Client: A glutamate on a strand near the N-terminus of this Pragia fontium toxin sits ringed by my nanobody's tyrosines and serines.

The target is: MLKSKEVRLTPKAISDLENIYRYSHREFGQIKAERYIRCIDAALNKLADFPQLGIHYFHLAKDLMGYKVESHIVFYRVQHDVISVLRVLHKSMDYAEYIP

The starting binder is: QVQLQESGGGLVQPGGSLRLSCAASGFMLRFYSMSWVRQAPGEGREWVSYISVNGKSTYYADSVKGRFTIARDNVKNTLYLLMDSLKSDDTAVYYCARVADSSAPYSDLGGMDVWGQGTQVTVSS

The predicted pose of the binder on its target:
Amino acid sequence: MLKSKEVRLTPKAISDLENIYRYSHREFGQIKAERYIRCIDAALNKLADFPQLGIHYFHLAKDLMGYKVESHIVFYRVQHDVISVLRVLHKSMDYAEYIP
Amino acid sequence: QVQLQESGGGLVQPGGSLRLSCAASGFMLRFYSMSWVRQAPGEGREWVSYISVNGKSTYYADSVKGRFTIARDNVKNTLYLLMDSLKSDDTAVYYCARVADSSAPYSDLGGMDVWGQGTQVTVSS
């Protein structure tokens, strides 16, 4: 049995998620905002189980992976026992401006 | 406005059980790794347990392994510590703490940025 990896969020990734929730809550209300965040939670758990489901964004940063969830991309790196989530950016954004 | 509030402490006999709760307000617990830390009378703070953001990784101090269980309920915005087989050495004030940087070692107290007020656990014969 493959062991599920630990999910770690950087401070910027946390800020991204908090901003997504605030925007969703303001525009669509609490129920839809909670549902959207649960979709992201489910995606993070899926990546913890299957880290290679994302696509490579190596042109943006070394070892960077991205996984689409609804209208956002979860940008992450795979390490031994850890998935490190660096950013969660809207699919319409210019990713190079927000990734080191 | 960011706040953690522990509850569920009390007086218990050796071998007894307690469940501690830690209610978070002003932030979403689901985005943070969390820890329990305790402080016995006259001693420094001792890391007790850690749970990752998705709950898939849990870690325990050797002194509590097999007896304590950390859990989280992101819907209720609450962290738990289930304590079984309590010993007199477990007597302490128990704090929940938010991990600011989960890339730091999980037992590193310096990585924790929000602390509760603590709840007293007393195990006496």

Consultant: That is target Glu6, facing CDR2, while CDR1 lies across the neighbouring helices and CDR3 meets target Arg8. All structures and outcomes here are computed, not measured, and may be mistaken. Numbering is sequential along each chain, with no antibody scheme, and residues are the binder's unless marked as the target's. Each round modifies the incumbent, the best design so far.

Client: Is Y50P/S52T/N54D/Y59F bad news for binding?

Consultant: Yes, predicted binding falls sharply. Tyr50 and Tyr59 originally hydrogen-bond to target Glu6, with Ser52 alongside and Asn54 against target Val7. The variant has no reliable placement. Neither proline nor phenylalanine offers the carboxylate a hydroxyl, which may contribute.

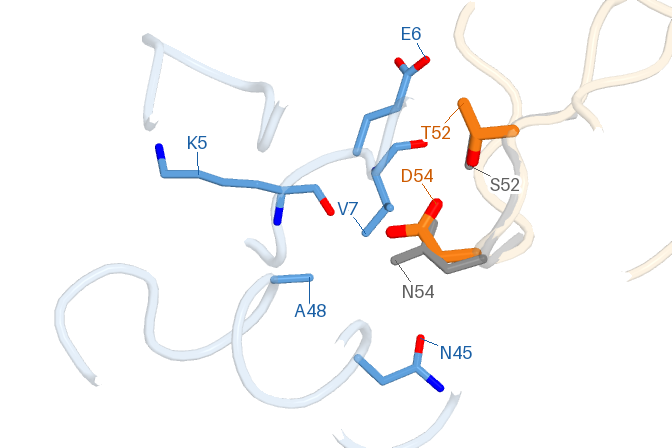
N54D and S52T overlaid on the incumbent's pose near target Glu6, Val7 and Asn45, with old side chains gray, new ones orange and target residues blue. These views use one predicted model apiece and draw its polar contacts as dashes; the text goes by what most predictions agree on, which may be fewer bonds.

Client: Y32G/N54R binds about as well as the incumbent: true or false?

Consultant: False; it is predicted to bind far worse. Tyr32 rests on target Ile14 and hydrogen-bonds to target Glu18, and glycine has no side chain for either job. Arginine also adds bulk near target Val7, though the new contacts are uncertain.

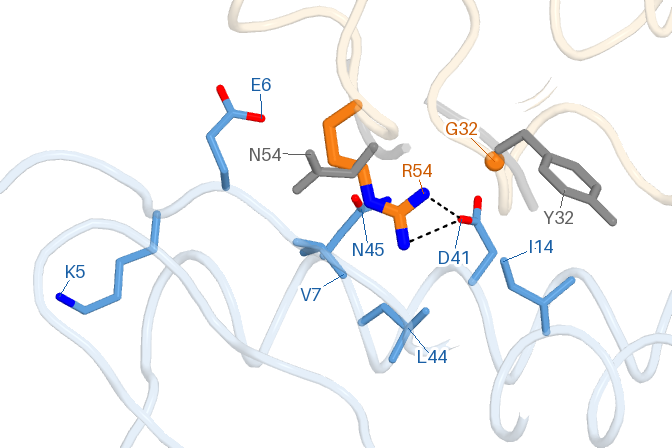
N54R and Y32G with target Val7, Ile14 and Asn45.

Client: Is binding increased, decreased or unchanged with M28F/F31L/K56R/S103R?

Consultant: Greatly decreased, in the prediction. Phe31 nestles among target Leu9, Leu17, Glu18 and Ile37, while Met28 meets target Tyr21. Leucine may fill Phe31's largely hydrophobic patch poorly, but there is no dependable pose to confirm that.

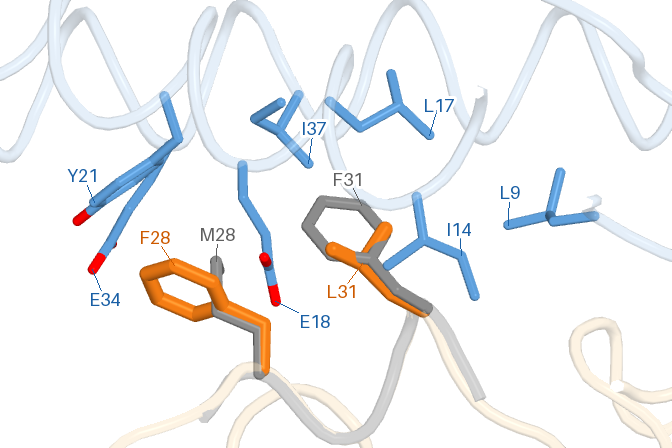
F31L and M28F with target Leu17, Tyr21 and Ile37.

Client: Does M28V/R30Y/F31I/Y32K undermine what the incumbent does well?

Consultant: Yes, modelled binding suffers badly, and the placement becomes unclear. Arg30 forms salt bridges with target Glu34 and Asp41, which neutral tyrosine cannot reproduce. The rings of Phe31 and Tyr32 disappear too, so several causes are plausible.

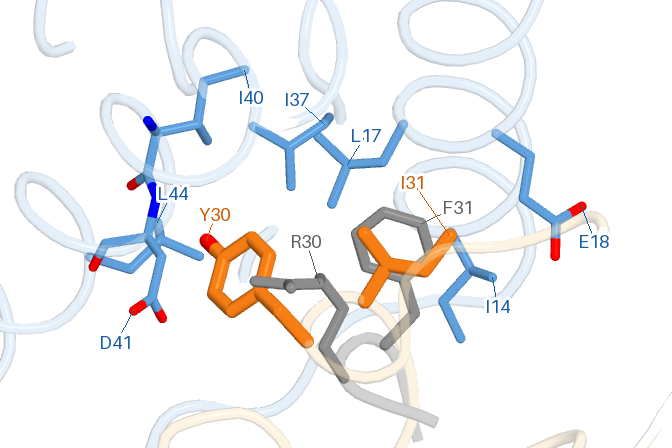
R30Y and F31I with target Leu17, Ile37 and Asp41.

Client: What is your verdict on R30S/F31L/K56G/S103T?

Consultant: Strongly unfavourable; expected binding goes down. The changes remove Arg30's charge, Phe31's ring and the Lys56 side chain that touches target Ser4. No clear pose emerges, perhaps because the smaller replacements leave too little to hold the helices.

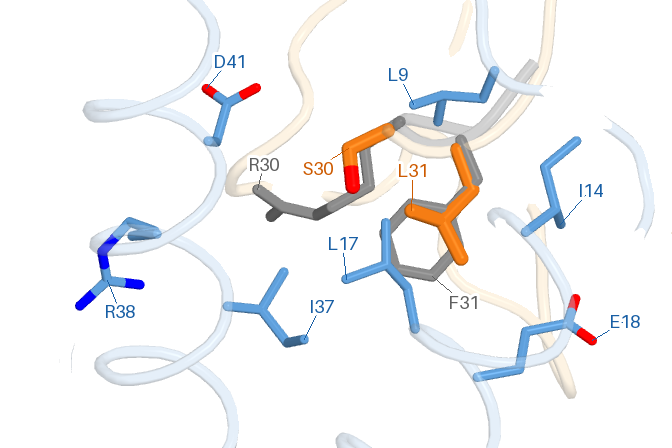
F31L and R30S with target Leu17, Ile37 and Asp41.

Client: Does M28L/F31Y/K56S/S102W spell trouble?

Consultant: Yes, computed binding is much weaker, with the geometry unresolved. Tyrosine would bring a hydroxyl into Phe31's greasy surroundings. Tryptophan might crowd the spot where Ser102 lies against target Arg8 and makes a backbone hydrogen bond.

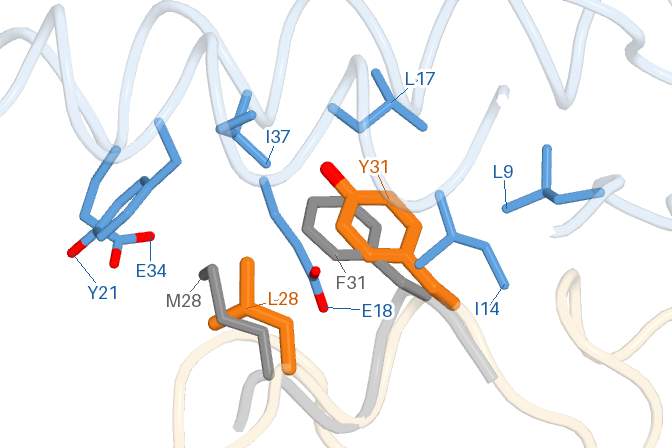
F31Y and M28L with target Leu17, Tyr21 and Ile37.

Client: True or false: R30G/Y32E/Y50R/N54P roughly matches the incumbent?

Consultant: False; predicted binding is far poorer. Arg30's salt bridges are forfeited, along with the tyrosines that bond to target Glu18 and Glu6. Glu32 could also repel target Glu18, although the variant cannot be placed with confidence.

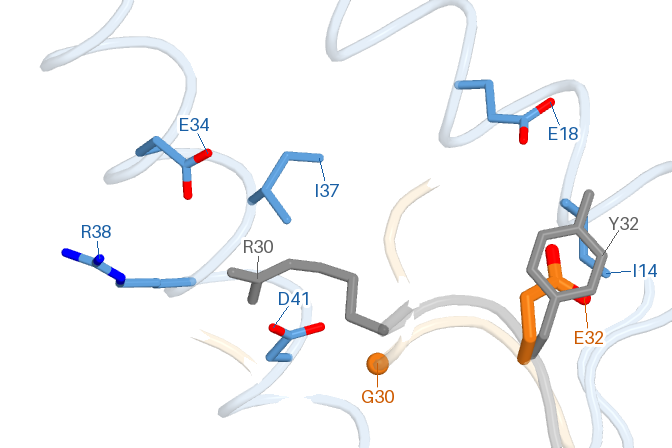
R30G and Y32E overlaid on the incumbent's pose near target Glu18, Glu34 and Asp41.

Client: How would you classify the effect of R30K/S102F?

Consultant: As a large predicted decrease, without a trustworthy pose. Lysine keeps the charge but may not span target Glu34 and Asp41 as arginine's broad guanidinium does. Alternatively, phenylalanine may fit poorly beside target Arg8; this round cannot separate the two.

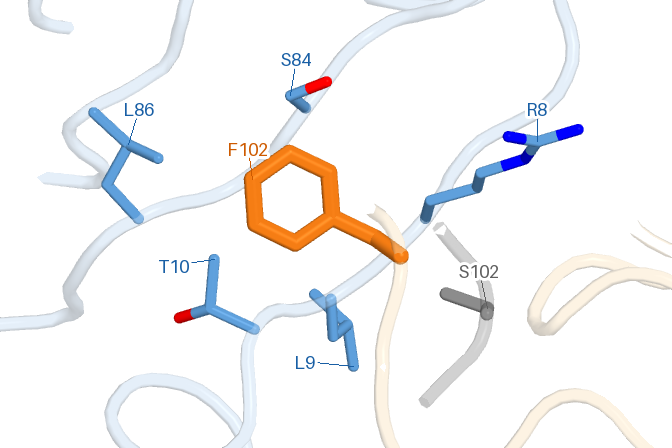
S102F with target Arg8, Leu9 and Thr10.

Client: Does M28I/Y32F/K56Q/Y59W undercut the incumbent?

Consultant: Yes, it is expected to bind worse. The hydroxyls that Tyr32 and Tyr59 offer target Glu18 and Glu6 vanish, and a branched side chain replaces flexible Met28 beside target Tyr21. With the new arrangement uncertain, the cause stays open.

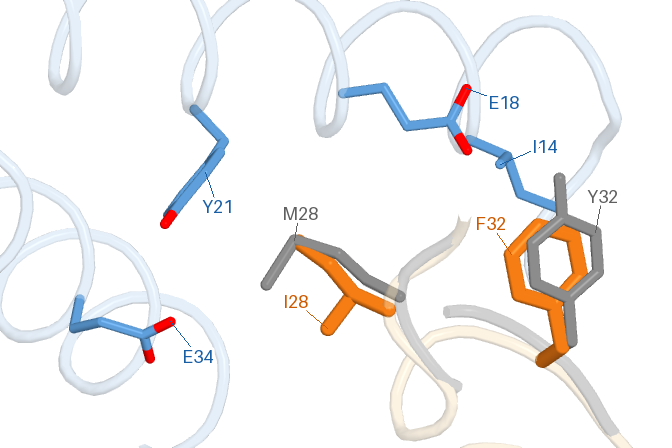
M28I and Y32F overlaid on the incumbent's pose near target Ile14, Glu18 and Tyr21.

Client: What verdict does S57Q/S102V get?

Consultant: Very favourable; predicted binding rises greatly, and this becomes the incumbent. Gln57 lies against target Glu6 as serine does, and Val102 keeps the contact and backbone hydrogen bond with target Arg8. Val53 shifts from target Leu9 to target Val7, which Asn54 leaves, and Tyr32 loses its hydrogen bond. These contacts do not explain so large a gain.

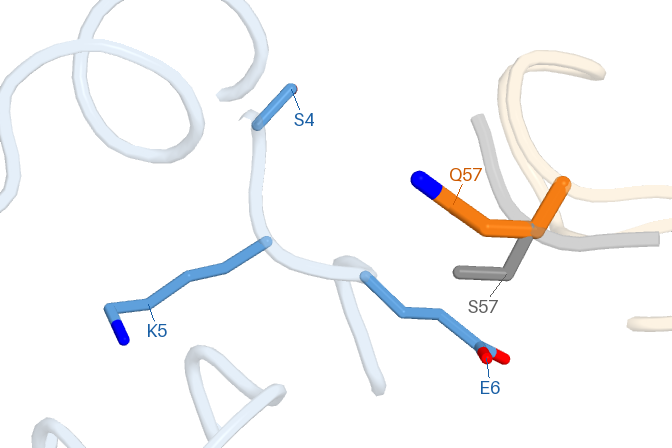
S57Q with target Ser4, Lys5 and Glu6.

Client: Is S52A/K56R/A100V/V102S bad news?

Consultant: No, it is good news for modelled binding, and all four changes carry forward. In the incumbent, Lys56 forms a salt bridge with target Asp49. Arg56 keeps it, hydrogen-bonds to target Ser4 and leans on target Asn45, plausibly helped by its extra donors.

Ala52 stays against target Glu6, and Val100 grazes target Pro11. The restored Ser102 adds a hydrogen bond to the backbone of target Leu9, and Tyr32 regains its bond to target Glu18. No single change can take the credit.

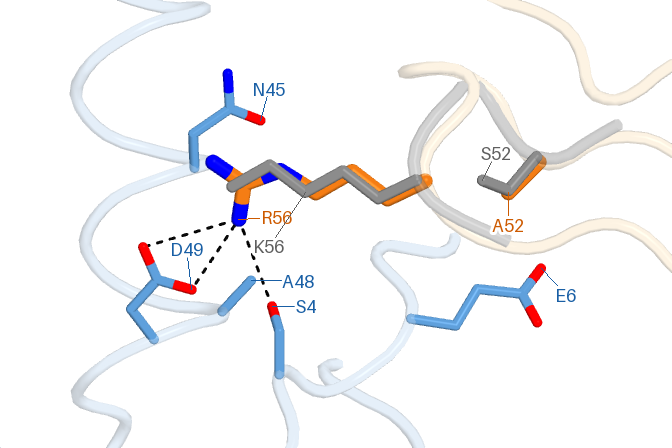
K56R and S52A with target Ser4, Glu6, Asn45 and Asp49.

Client: M28F/F31W/V53Y/Y59R leaves binding about the same: true or false?

Consultant: False; it is predicted to bind worse. Trp31 additionally reaches target Ile14 and Tyr53 reaches target Leu9, but Phe28 loses methionine's contact with target Tyr21. Arg56 trades its hydrogen bond from target Ser4 to target Asn45, while Tyr32 and Ser102 lose their newly gained ones. The added aromatic bulk apparently fails to compensate.

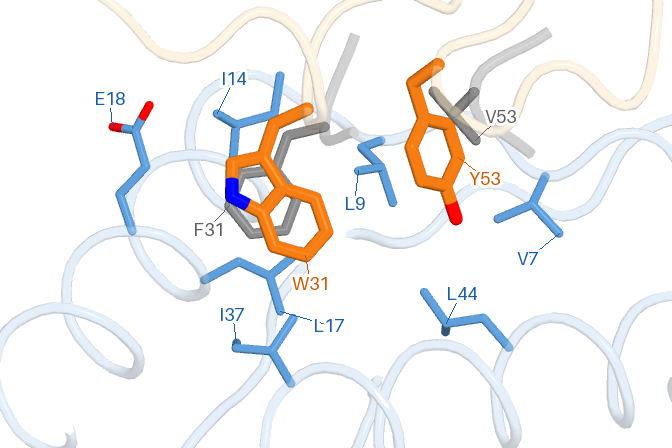
F31W and V53Y with target Val7, Leu9, Ile14 and Ile37.

Client: Does S33Q/V99F/S102H/S103T increase binding, decrease it or leave it unchanged?

Consultant: It increases computed binding and becomes the incumbent. Ser33 only skims target Glu6, whereas Gln33 settles against target Arg8. His102 keeps the backbone bond to that arginine and exchanges serine's other contacts for packing along target Leu9 and Thr10. Phe99 and Thr103 make little or no contact, and Tyr32's hydrogen bond goes again. Broader coverage of the strand may explain the gain.

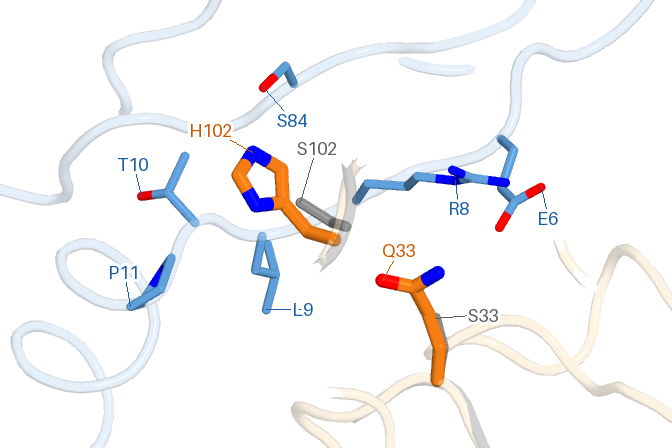
S102H and S33Q with target Arg8, Leu9 and Thr10.

Client: Does F99V/V100G/H102S/Y106P undermine the incumbent's strengths?

Consultant: Yes, predicted binding drops. Ser102 recovers its bond to the backbone of target Leu9 but lacks histidine's packing. Target Arg8 also loses its contact with Gln33 and a backbone hydrogen bond with Ala104. Neither residue is changed, so glycine and proline may be reshaping CDR3.

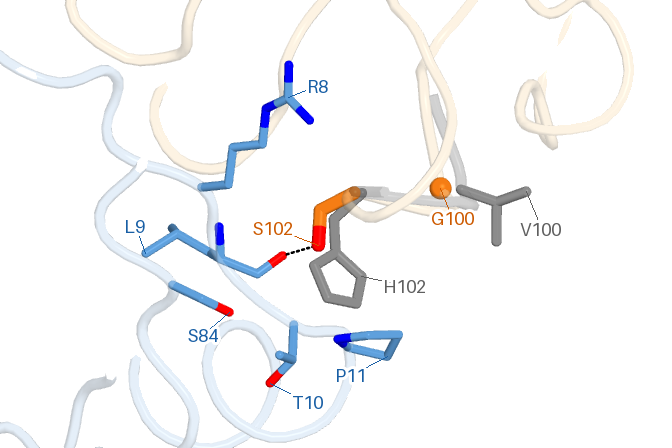
H102S and V100G with target Arg8, Leu9, Thr10 and Pro11.

Client: How do you judge R30Q/A52I/N54Q/A104V?

Consultant: Unfavourably; expected binding falls steeply, with no settled pose. Gln30 lacks the charge to pair with target Glu34 and Asp41. The larger replacements might also disturb Ala52 against target Glu6, Asn54's hydrogen bond to target Asn45, or Ala104's backbone bond.

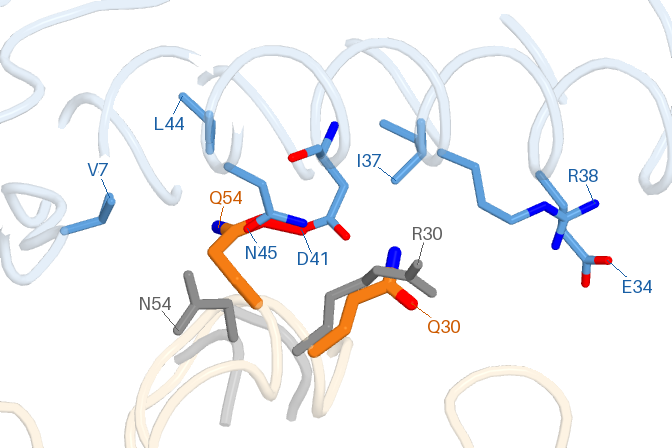
N54Q and R30Q with target Glu34, Asp41 and Asn45.

Client: Would M28Y/F31V hurt?

Consultant: Yes, severely, according to the prediction. The incumbent's Phe31 contacts target Leu9, Ile14, Leu17, Glu18 and Ile37, a spread probably beyond valine's reach. Tyrosine may also suit target Tyr21 less than methionine does, but the variant's contacts are undetermined.

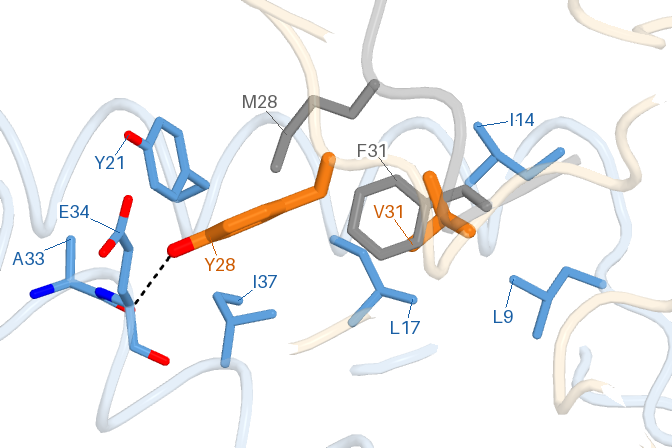
F31V and M28Y with target Ile14, Leu17, Tyr21 and Ile37.

Client: True or false: F27H/R30D/Y32W/V53E is on a par with the incumbent?

Consultant: False; modelled binding is far weaker, and the orientation is unreliable. Asp30 would face the acids that arginine pairs with, suggesting repulsion. Glu53 would put a charge against hydrophobic target Val7, and Trp32 a larger ring against target Ile14.

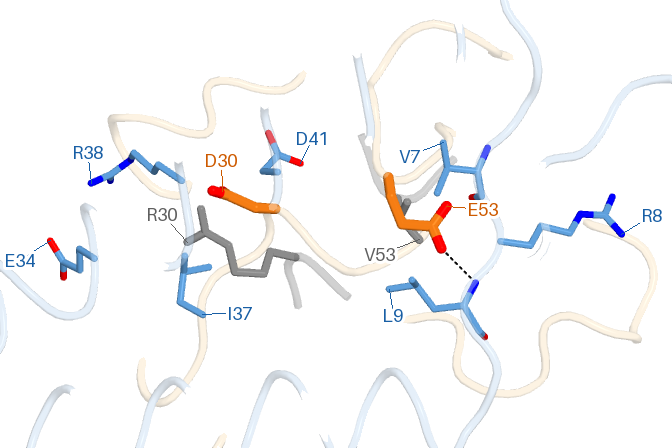
R30D and V53E with target Val7, Glu34 and Asp41.

Client: How do you classify R30N/F31V/Q33K/H102E?

Consultant: Predicted binding is greatly decreased. Arg30's charge and Phe31's ring go together, His102's ring leaves the strand, and Lys33 would set a positive charge beside target Arg8. Any of these could matter, and no credible pose distinguishes them.

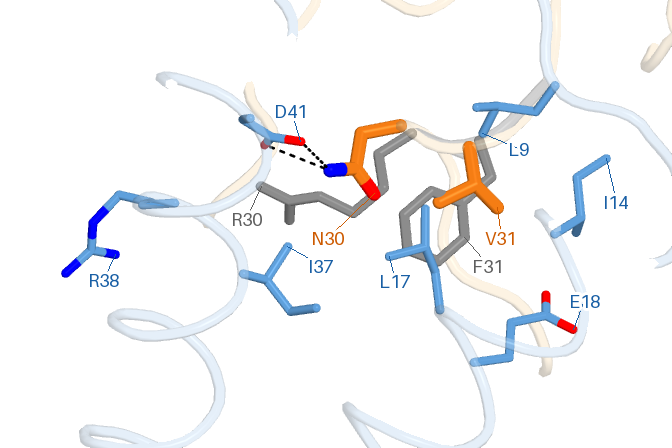
F31V and R30N with target Leu17, Ile37 and Asp41.

Client: Which design comes out best overall?

Consultant: The one carrying S33Q/S52A/K56R/S57Q/V99F/A100V/S102H/S103T, which is predicted to bind far better than the start and has a confidently modelled interface.

Its sequence is: QVQLQESGGGLVQPGGSLRLSCAASGFMLRFYQMSWVRQAPGEGREWVSYIAVNGRQTYYADSVKGRFTIARDNVKNTLYLLMDSLKSDDTAVYYCARFVDHTAPYSDLGGMDVWGQGTQVTVSS

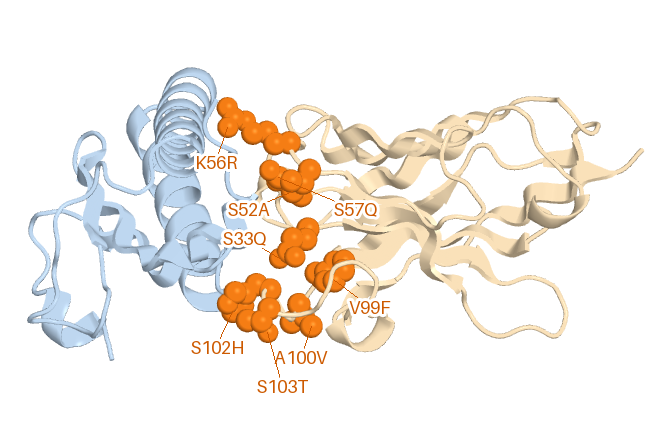
The whole final complex, with the target pale blue, the binder pale orange and side chains that differ from the start as orange spheres.

Client: What does this target want from a binder?

Consultant: On the helices, the predictions favour Arg30 pairing with target Glu34 and Asp41, despite the like charge of target Arg38 nearby, and Phe31 on the hydrophobic patch. Flexible Met28 and aromatic Tyr32 flank them. Every variant altering these positions fares worse, though none alters just one residue.

In CDR2, they favour Tyr50's hydroxyl at target Glu6, with small Ala52 and polar Gln57 alongside. Compact Val53 covers target Val7, Asn54's amide bonds to target Asn45, and Arg56 reaches target Ser4 and Asp49. In CDR3, they favour backbone hydrogen bonds from positions 102 and 104 to target Arg8, supported by Gln33 from CDR1. Serine, valine and histidine at 102 all appear in improved designs.

The predictions argue against losing the arginine at 30, resizing the ring at 31 or stripping the hydroxyl at 50. More tentatively, avoid phenylalanine, tryptophan or glutamate at 102, and new glycines or prolines in the binding loops.